Reading a Binding Site: Side-Chain Replacements in a Small Binder for a Bacterial Adenylylsulfate Kinase

Target, bacterial adenylylsulfate kinase: MVIWIVGLSGTGKTTLATHVVEQIRQLNGKVVLLDGDVIRTLFGNDVDHTINGRLKNAERLSVLTKFLADQGIHVVAAVLSIFPEWRRWNRENIPDYSEVYLKASMQTLLRRDIKDLYAKAIKGEILNVVGVDIPFPEPVNPELVIENDIDLVDFQELTARIMNIAAVQKALGNA
Starting binder, 64 residues: MTLEEFIDYMLEKIGIKLSPEEKDEVRQMAAFLYVQRQRGLSDETIEEIIEAFKKYLKERQRKN

Folding the sequences together gives this model.
């Protein structure tokens, strides 16, 4: 089964994904954690952060995820996932695929703005920032939307909501 | 074990004749599994993925 956690930088998606992976392993599930940085490193950082570089990375993420899922290995992905065509490909080609949208307003992201990523991008001091100069097409029909505009985040509660997704329970409930 | 030692291990474990492109794919999968091992993926699961990848490569070679 695959849990595709979609969110902009600064939403806490990788931390949430780590908690979900830990829960799956506690249930004796075979699971891999994927993120965009892992994929970039695996291919020797041969693509950049332009939209074309992100498209190549998106293909690599989706294809690797399908390969692992077809082997009976669970995948938790913490991803920007800015290409609706690849999200559609995932739904059509990956069995037991669930999208989780970790949503935060731009106001929240600017308040939390570690290393001034969004502030610099808005000023034009850096380029290729998703949610600023690169569009972020939101997931259309995610299995779960998590609003993360609150400063006190309970990752255990959010993890429990993800673990209660019907497809996730079906894949892990046979223990 | 170093990354280069793990790559060599995986190439030996695959054990079939590989094109230069297929060798690059094996190196990439090995680097992925090396990172996943550091993130807590069990050696048993790593071996299952290696065997599945070998089967995948054999199947692809048969189809041209």
């Amino acid at each position: 089964m695959v849990i595709w956690i979609v969110g902009l930088s600064g939403t806490g998606k990788t931390t949430l994904a780590t908690h979900v992976v830990e829960q799956i392993r506690q249930l004796n599930g075979k699971v891999v954690l994927l993120d965009g940085d892992v994929i970039r490193t695996l291919f020797g950082n041969d693509v950049d952060h332009t939209i074309n570089g992100r498209l190549k990375n998106a293909e690599r993420l989706s294809v690797l995820t399908k390969f692992l899922a077809d082997q009976g290995i669970h995948v938790v992905a913490a991803v920007l996932s800015i290409f609706p065509e690849w999200r559609r490909w995932n739904r059509e080609n990956i069995p037991d695929y669930s999208e989780v949208y970790l949503k935060a307003s731009m106001q929240t992201l600017l308040r939390r703005d570690i290393k001034d990523l969004y502030a610099k991008a808005i000023k034009g001091e850096i380029l290729n920032v998703v949610g600023v100069d690169i569009p972020f097409p939101e997931p259309v029909n995610p299995e779960l939307v998590i609003e993360n505009d609150i400063d006190l985040v309970d990752f255990q509660e959010l993890t429990a909501r993800i673990m209660n997704i019907a497809a996730v329970q079906k894949a892990l409930g046979n223990a | 074990m170093t990354l280069e030692e793990f790559i060599d291990y995986m190439l030996e474990k695959i054990g079939i004749k590989l094109s230069p492109e297929e060798k690059d794919e094996v190196r990439q999968m090995a680097a992925f599994l090396y990172v996943q091992r550091q993130r807590g993926l069990s050696d048993e699961t790593i071996e299952e993925i290696i065997e599945a990848f070998k089967k995948y490569l054999k199947e692809r070679q048969r189809k041209n």

The target is an enzyme that adds a phosphate to adenylyl sulfate, a step in sulfate assimilation. The site considered here combines a strand (V31, V32, L33, L34), a helix carrying V38, I39, L42 and F43, and a longer helical stretch from K56 to Q71 that includes R60, L61, L64, F67 and L68. Much of it is greasy, with positive charges at R25, K30, K56 and R60. Every structure and every outcome below is a model's prediction; nothing here has been measured. The starting binder is built from helices, and the model cannot place it on the target with any confidence. Each round tries one or more replacements on the working design, meaning the best design so far.

1. Problem: The round makes four replacements together: Q28M and F32L in helix 2, L41F in the loop after it, and F53L in helix 3. With no reliable placement, none of the old residues has a contact we can name. Do these replacements undermine what the working design already does against the target? Solution: Yes, they are predicted to undermine it, and the start remains the working design. The new residues have no dependable placement either, so the contacts cannot explain the drop, and the four effects cannot be separated.

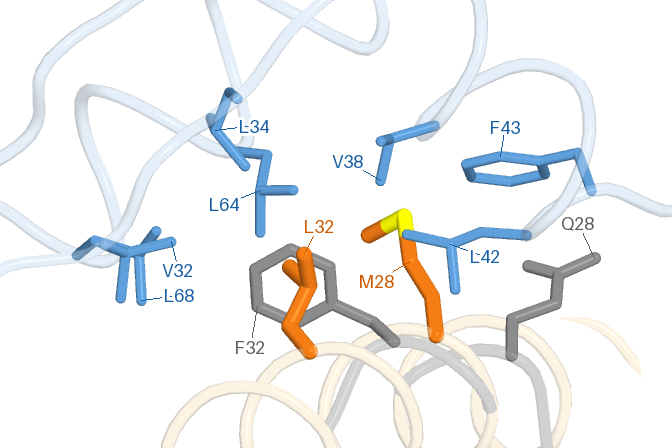
Close-up of F32L and Q28M, old side chains gray, new ones orange, and target residues blue, including V32, L34, L42, F43, L64 and L68. Dashes in these pictures mark polar contacts in a single prediction; the text counts only contacts that most of the models share.

2. Problem: R39Q swaps a charged residue near the end of helix 2 for a neutral, polar one. R39 has no trustworthy contact in the working design. Should we prioritize R39Q when choosing which binders to make? Solution: There is no particular reason to; predicted binding is about the same, and the replacement is not kept. Q39 has no reliable placement, so this round says little about the chemistry at position 39.

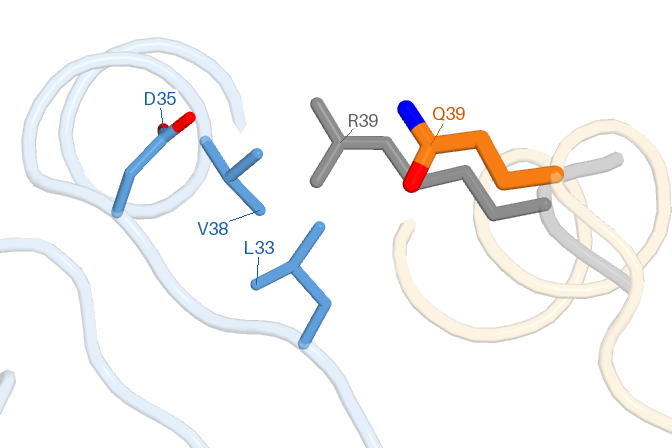
Close-up of R39Q with target residues L33, D35 and V38.

3. Problem: Q36N, also in helix 2, keeps the amide group but shortens the side chain. Q36 starts with no contact we can rely on. Could Q36N give the binder a tighter hold on the target? Solution: Yes, a far tighter hold is predicted, and N36 joins the working design. The binder now has a usable modelled placement, in which N36 rests against the target's V32 and its side chain hydrogen-bonds to the backbone of L33. A likely reason is that the shorter amide suits this spot beside the strand better.

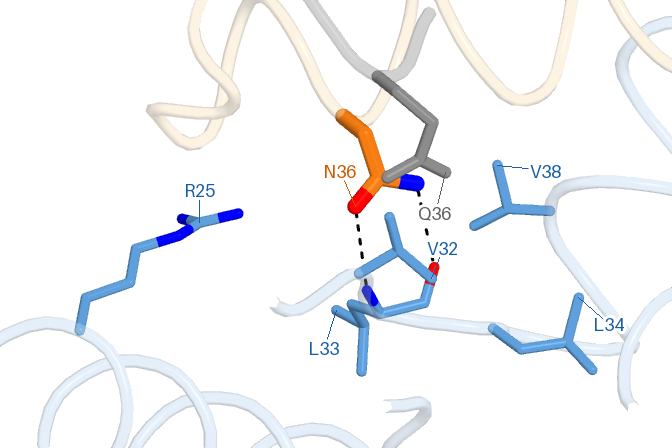
Close-up of Q36N with target residues R25, V32, L33, L34 and V38.

4. Problem: V35L enlarges a greasy residue in helix 2. V35 sits against the target's L42. Does V35L undermine what the working design already does well? Solution: Yes, the model expects weaker binding, and V35 stays. L35 touches V38 and no longer L42. Both side chains are greasy, so the extra size is the likelier problem, perhaps because it costs the contact with L42.

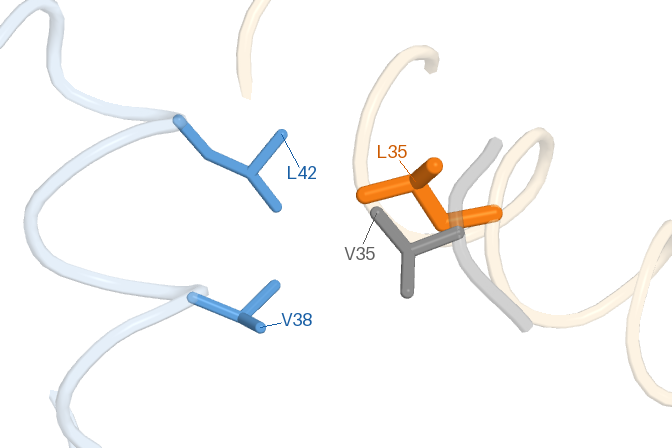
Close-up of V35L with target residues V38 and L42.

5. Problem: Y34W exchanges one aromatic residue in helix 2 for a larger one. Y34 makes no lasting contact with the target. Should we prioritize Y34W? Solution: Yes, prioritize it; predicted binding rises, and W34 is carried forward. W34 has no lasting target contact either, so the interface does not explain the gain.

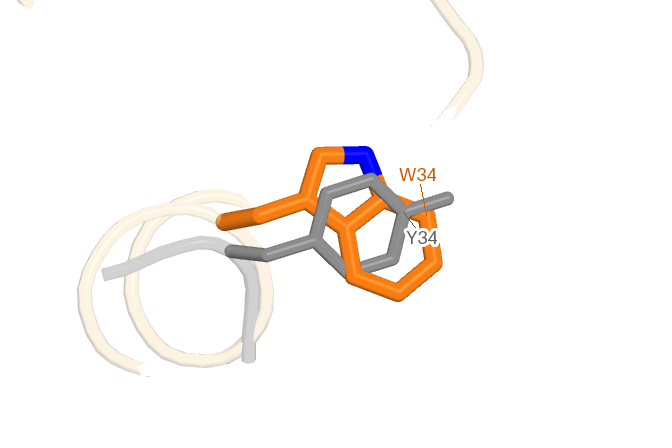
Close-up of Y34W, with no target residue close enough to be drawn.

6. Problem: A31Q puts a longer, polar side chain in helix 2, where the small A31 lies against the target's L42. Could A31Q tighten the binder's hold? Solution: No, a much looser hold is predicted, and A31 stays. The model loses its confident placement, so Q31 has no contacts to report. The likely reason is that a polar amide is a poor partner for greasy L42.

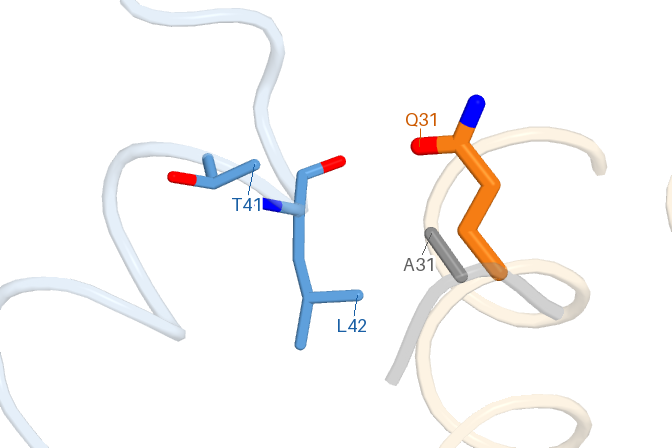
Close-up of A31Q with target residues T41 and L42.

7. Problem: R39Q returns, now on a working design that has a placement. The backbone of R39 hydrogen-bonds to the target's R25, and its side chain lies against L33. Does R39Q undermine that arrangement? Solution: No, it builds on it; predicted binding improves, and Q39 is kept. The backbone hydrogen bond to R25 remains, and the side chain of Q39 adds another to the same residue. Removing one of two neighboring positive charges probably helps.

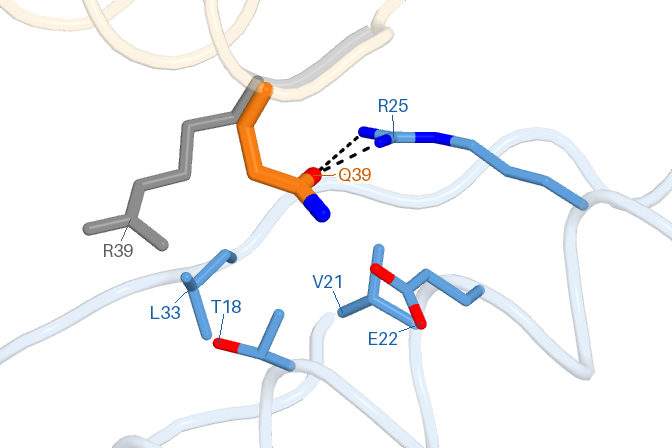
Close-up of R39Q with target residues T18, V21, E22, R25 and L33.

8. Problem: Four replacements arrive together: A31I and F32V in helix 2, I49V and F53Y in helix 3. On the target, A31 touches L42; F32 touches V32, L34, I39, L64 and L68; I49 touches L68 and I73; and F53 touches F67. Should we prioritize this set? Solution: Yes, prioritize it; predicted binding rises, and all four are carried forward. I31 now reaches F43 as well as L42, while V32 keeps only L34 and V49 only L68. Y53 stays on F67. Elsewhere, R27 gains a hydrogen bond to the backbone of F43, Q28 meets R60 and M29 meets L68, while V35 lets go of L42. The larger greasy residue at 31 may contribute, but the set cannot be divided.

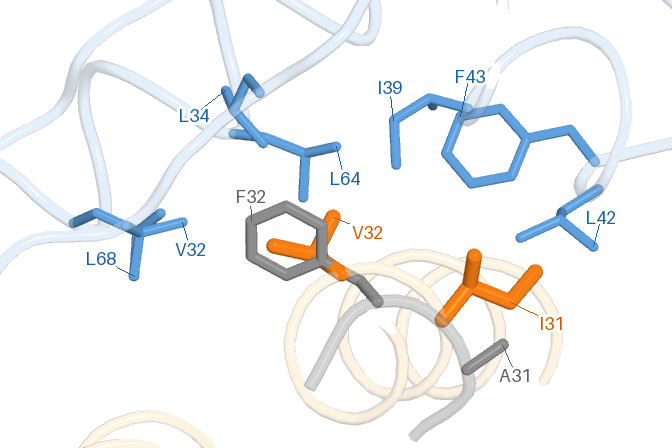
Close-up of F32V and A31I with target residues V32, L34, I39, L42, F43, L64 and L68.

9. Problem: Y53L removes an aromatic ring from helix 3. Y53 lies against the target's F67. Could Y53L give a tighter hold? Solution: No, the predicted hold stays similar, and Y53 remains. L53 still touches F67. Q28 picks up L64, while R27 loses its hydrogen bond to the backbone of F43 and M29 loses L64. A greasy leucine can probably cover F67 about as well as the ring does.

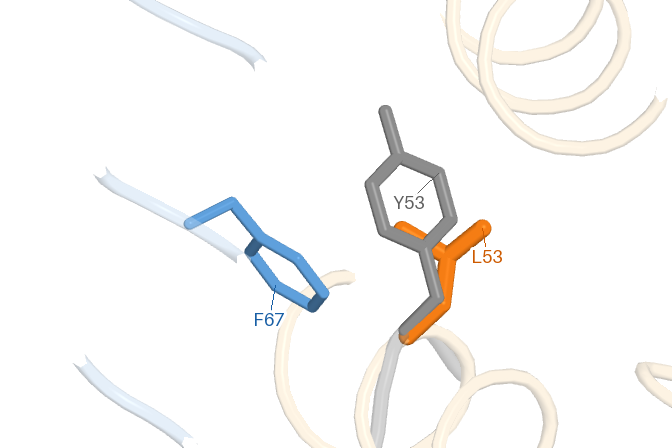
Close-up of Y53L with target residue F67.

10. Problem: V32L lengthens a greasy residue in helix 2. The binder's V32 touches the target's L34. Does V32L undermine the working design? Solution: No, it keeps pace; predicted binding is about the same, and V32 stays. L32 touches L34, I39 and L64. Elsewhere L3 meets L42, E21 forms a salt bridge with K56, and Q28 reaches I39. These added contacts bring no predicted gain, and the model offers no clear reason why.

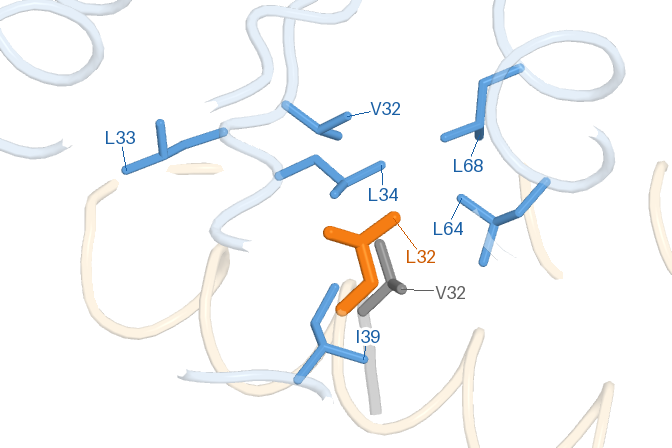
Close-up of V32L with target residues V32, L33, L34, I39, L64 and L68.

11. Problem: Four replacements come together: D24F and R27P in helix 2, L41V in the loop, and V49E in helix 3. D24 sits near the target's D46, a like charge. R27 hydrogen-bonds to the backbone of L42 and F43, L41 touches V32, and V49 touches L68. Should we prioritize this set? Solution: No, deprioritize it; predicted binding falls steeply, and none is kept. The confident placement disappears, leaving no new contacts to read. Proline tends to disrupt helices and glutamate brings charge to a greasy spot, so either could be to blame, but the round cannot say which.

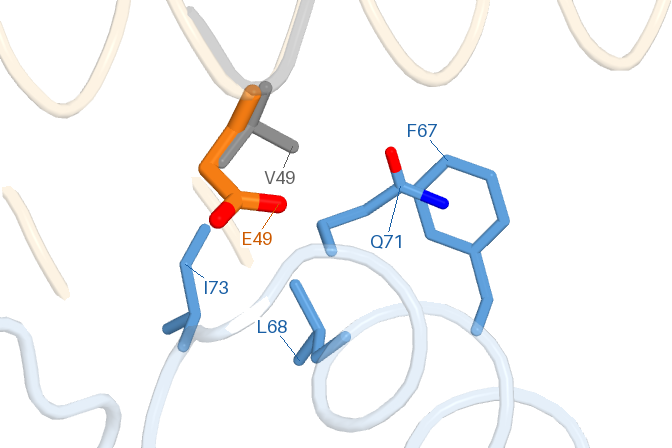
Close-up of V49E, the variant laid onto the earlier design's pose, with target residues F67, L68, Q71 and I73.

12. Problem: A52F puts a large ring in helix 3, where the small A52 touches the target's Q71. Could A52F give a tighter hold? Solution: No, a looser hold is predicted, and A52 stays. F52 touches Q71 just as A52 did, so the listed contacts do not explain the loss; the ring's bulk is a reasonable suspect.

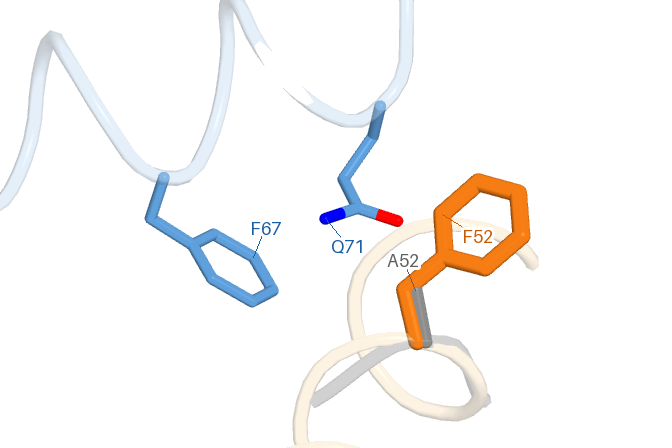
Close-up of A52F with target residues F67 and Q71.

13. Problem: V32S replaces a greasy residue in helix 2 with a small polar one. The binder's V32 touches the target's L34. Does V32S undermine the working design? Solution: Yes, badly, according to the model, and V32 stays. The reliable placement is lost, so S32 has no contacts to describe. A polar hydroxyl probably cannot replace a greasy side chain beside L34.

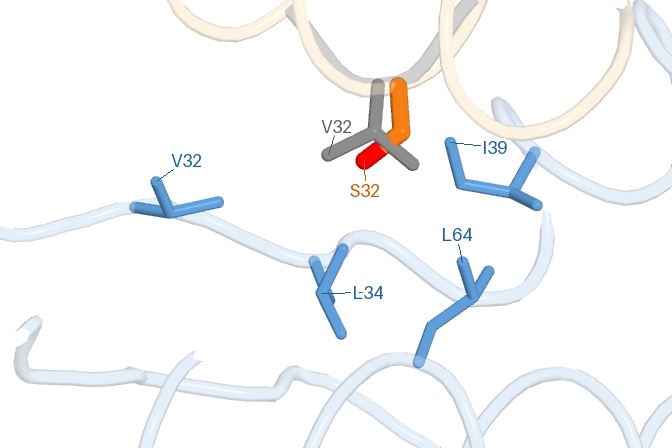
Close-up of V32S, the variant laid onto the earlier design's pose, with target residues V32, L34, I39 and L64.

14. Problem: L41E places a negative charge in the loop, where L41 rests on the target's V32. Should we prioritize L41E? Solution: No, deprioritize it; predicted binding falls sharply, and L41 stays. Yet E41 forms a salt bridge with R25, the binder's V32 gains I39, and N36 gains a hydrogen bond to R25. The likely reason is that these do not repay the lost greasy contact with V32.

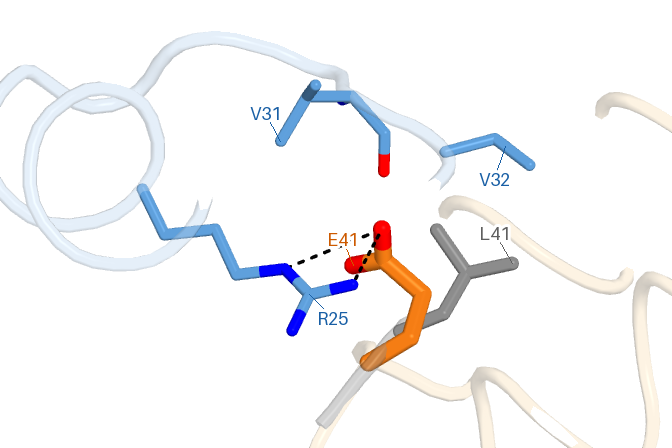
Close-up of L41E with target residues R25, V31 and V32.

15. Problem: A52G trims helix 3 to its smallest residue at a point where A52 touches the target's Q71. Could A52G tighten the hold? Solution: No, the predicted hold stays similar, and A52 remains. G52 has only faint contact with F67 and Q71, while the binder's V32 gains I39. So little side chain is involved that losing it probably costs little.

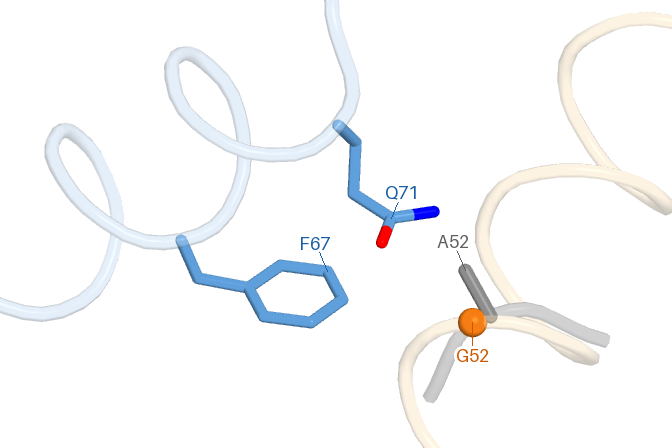
Close-up of A52G with target residues F67 and Q71.

16. Problem: Q28L in helix 2 and E48Q in helix 3 arrive together. Q28 touches the target's F43 and R60, and E48 forms a salt bridge with K30. Does the pair undermine what the working design does well? Solution: No, it builds on it; predicted binding improves, and both are kept. L28 touches R60, L61 and L64, while Q48 keeps hold of K30 through a hydrogen bond. L3 gains L42, and I31 and V32 both gain I39. Greasy L28 suits L61 and L64, which may help, but the two effects are not separated.

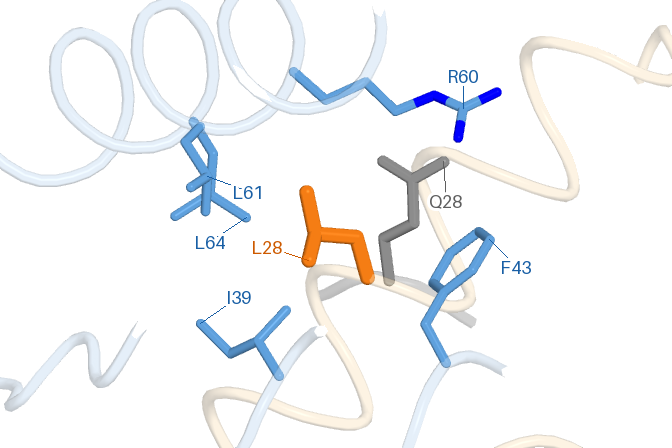
Close-up of Q28L with target residues I39, F43, R60, L61 and L64.

This last working design is the best overall, and it is predicted to bind far better than the start, with a confident modelled interface.

Final binder: MTLEEFIDYMLEKIGIKLSPEEKDEVRLMAIVLWVNRQQGLSDETIEQVIEAYKKYLKERQRKN

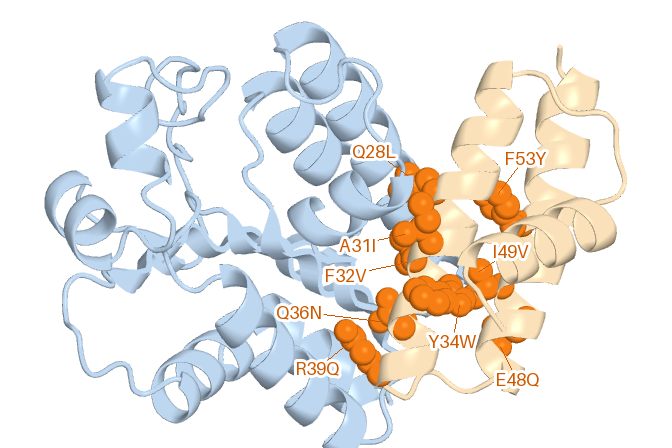
The whole final complex, target pale blue and binder pale orange, with side chains that differ from the start shown as orange spheres.

What this target wants from a binder, as far as the predictions go, is a greasy helix 2 with polar groups at chosen points. Positions 28, 29, 31 and 32 cover the target's I39, L42, F43, L64 and L68. Position 32 accepts valine or leucine but not serine; position 31 does badly with glutamine, while isoleucine there and leucine at 28 won only in company. At 35, valine is favored over leucine. Asparagine at 36 is the clearest single gain, and glutamine at 39 helps once the binder has a placement. Position 41 should stay greasy: a salt bridge to R25 does not rescue glutamate there. In helix 3, position 52 should stay small, and 53 can be tyrosine or leucine against F67. In the final model, E21 and D24 pair with the positive charges of K56 and R60, and R27 holds the backbone of F43; these are sensible to keep, though none was tested alone. The predictions favor avoiding polar or charged residues where the site is greasy, and avoiding extra bulk at 35 and 52.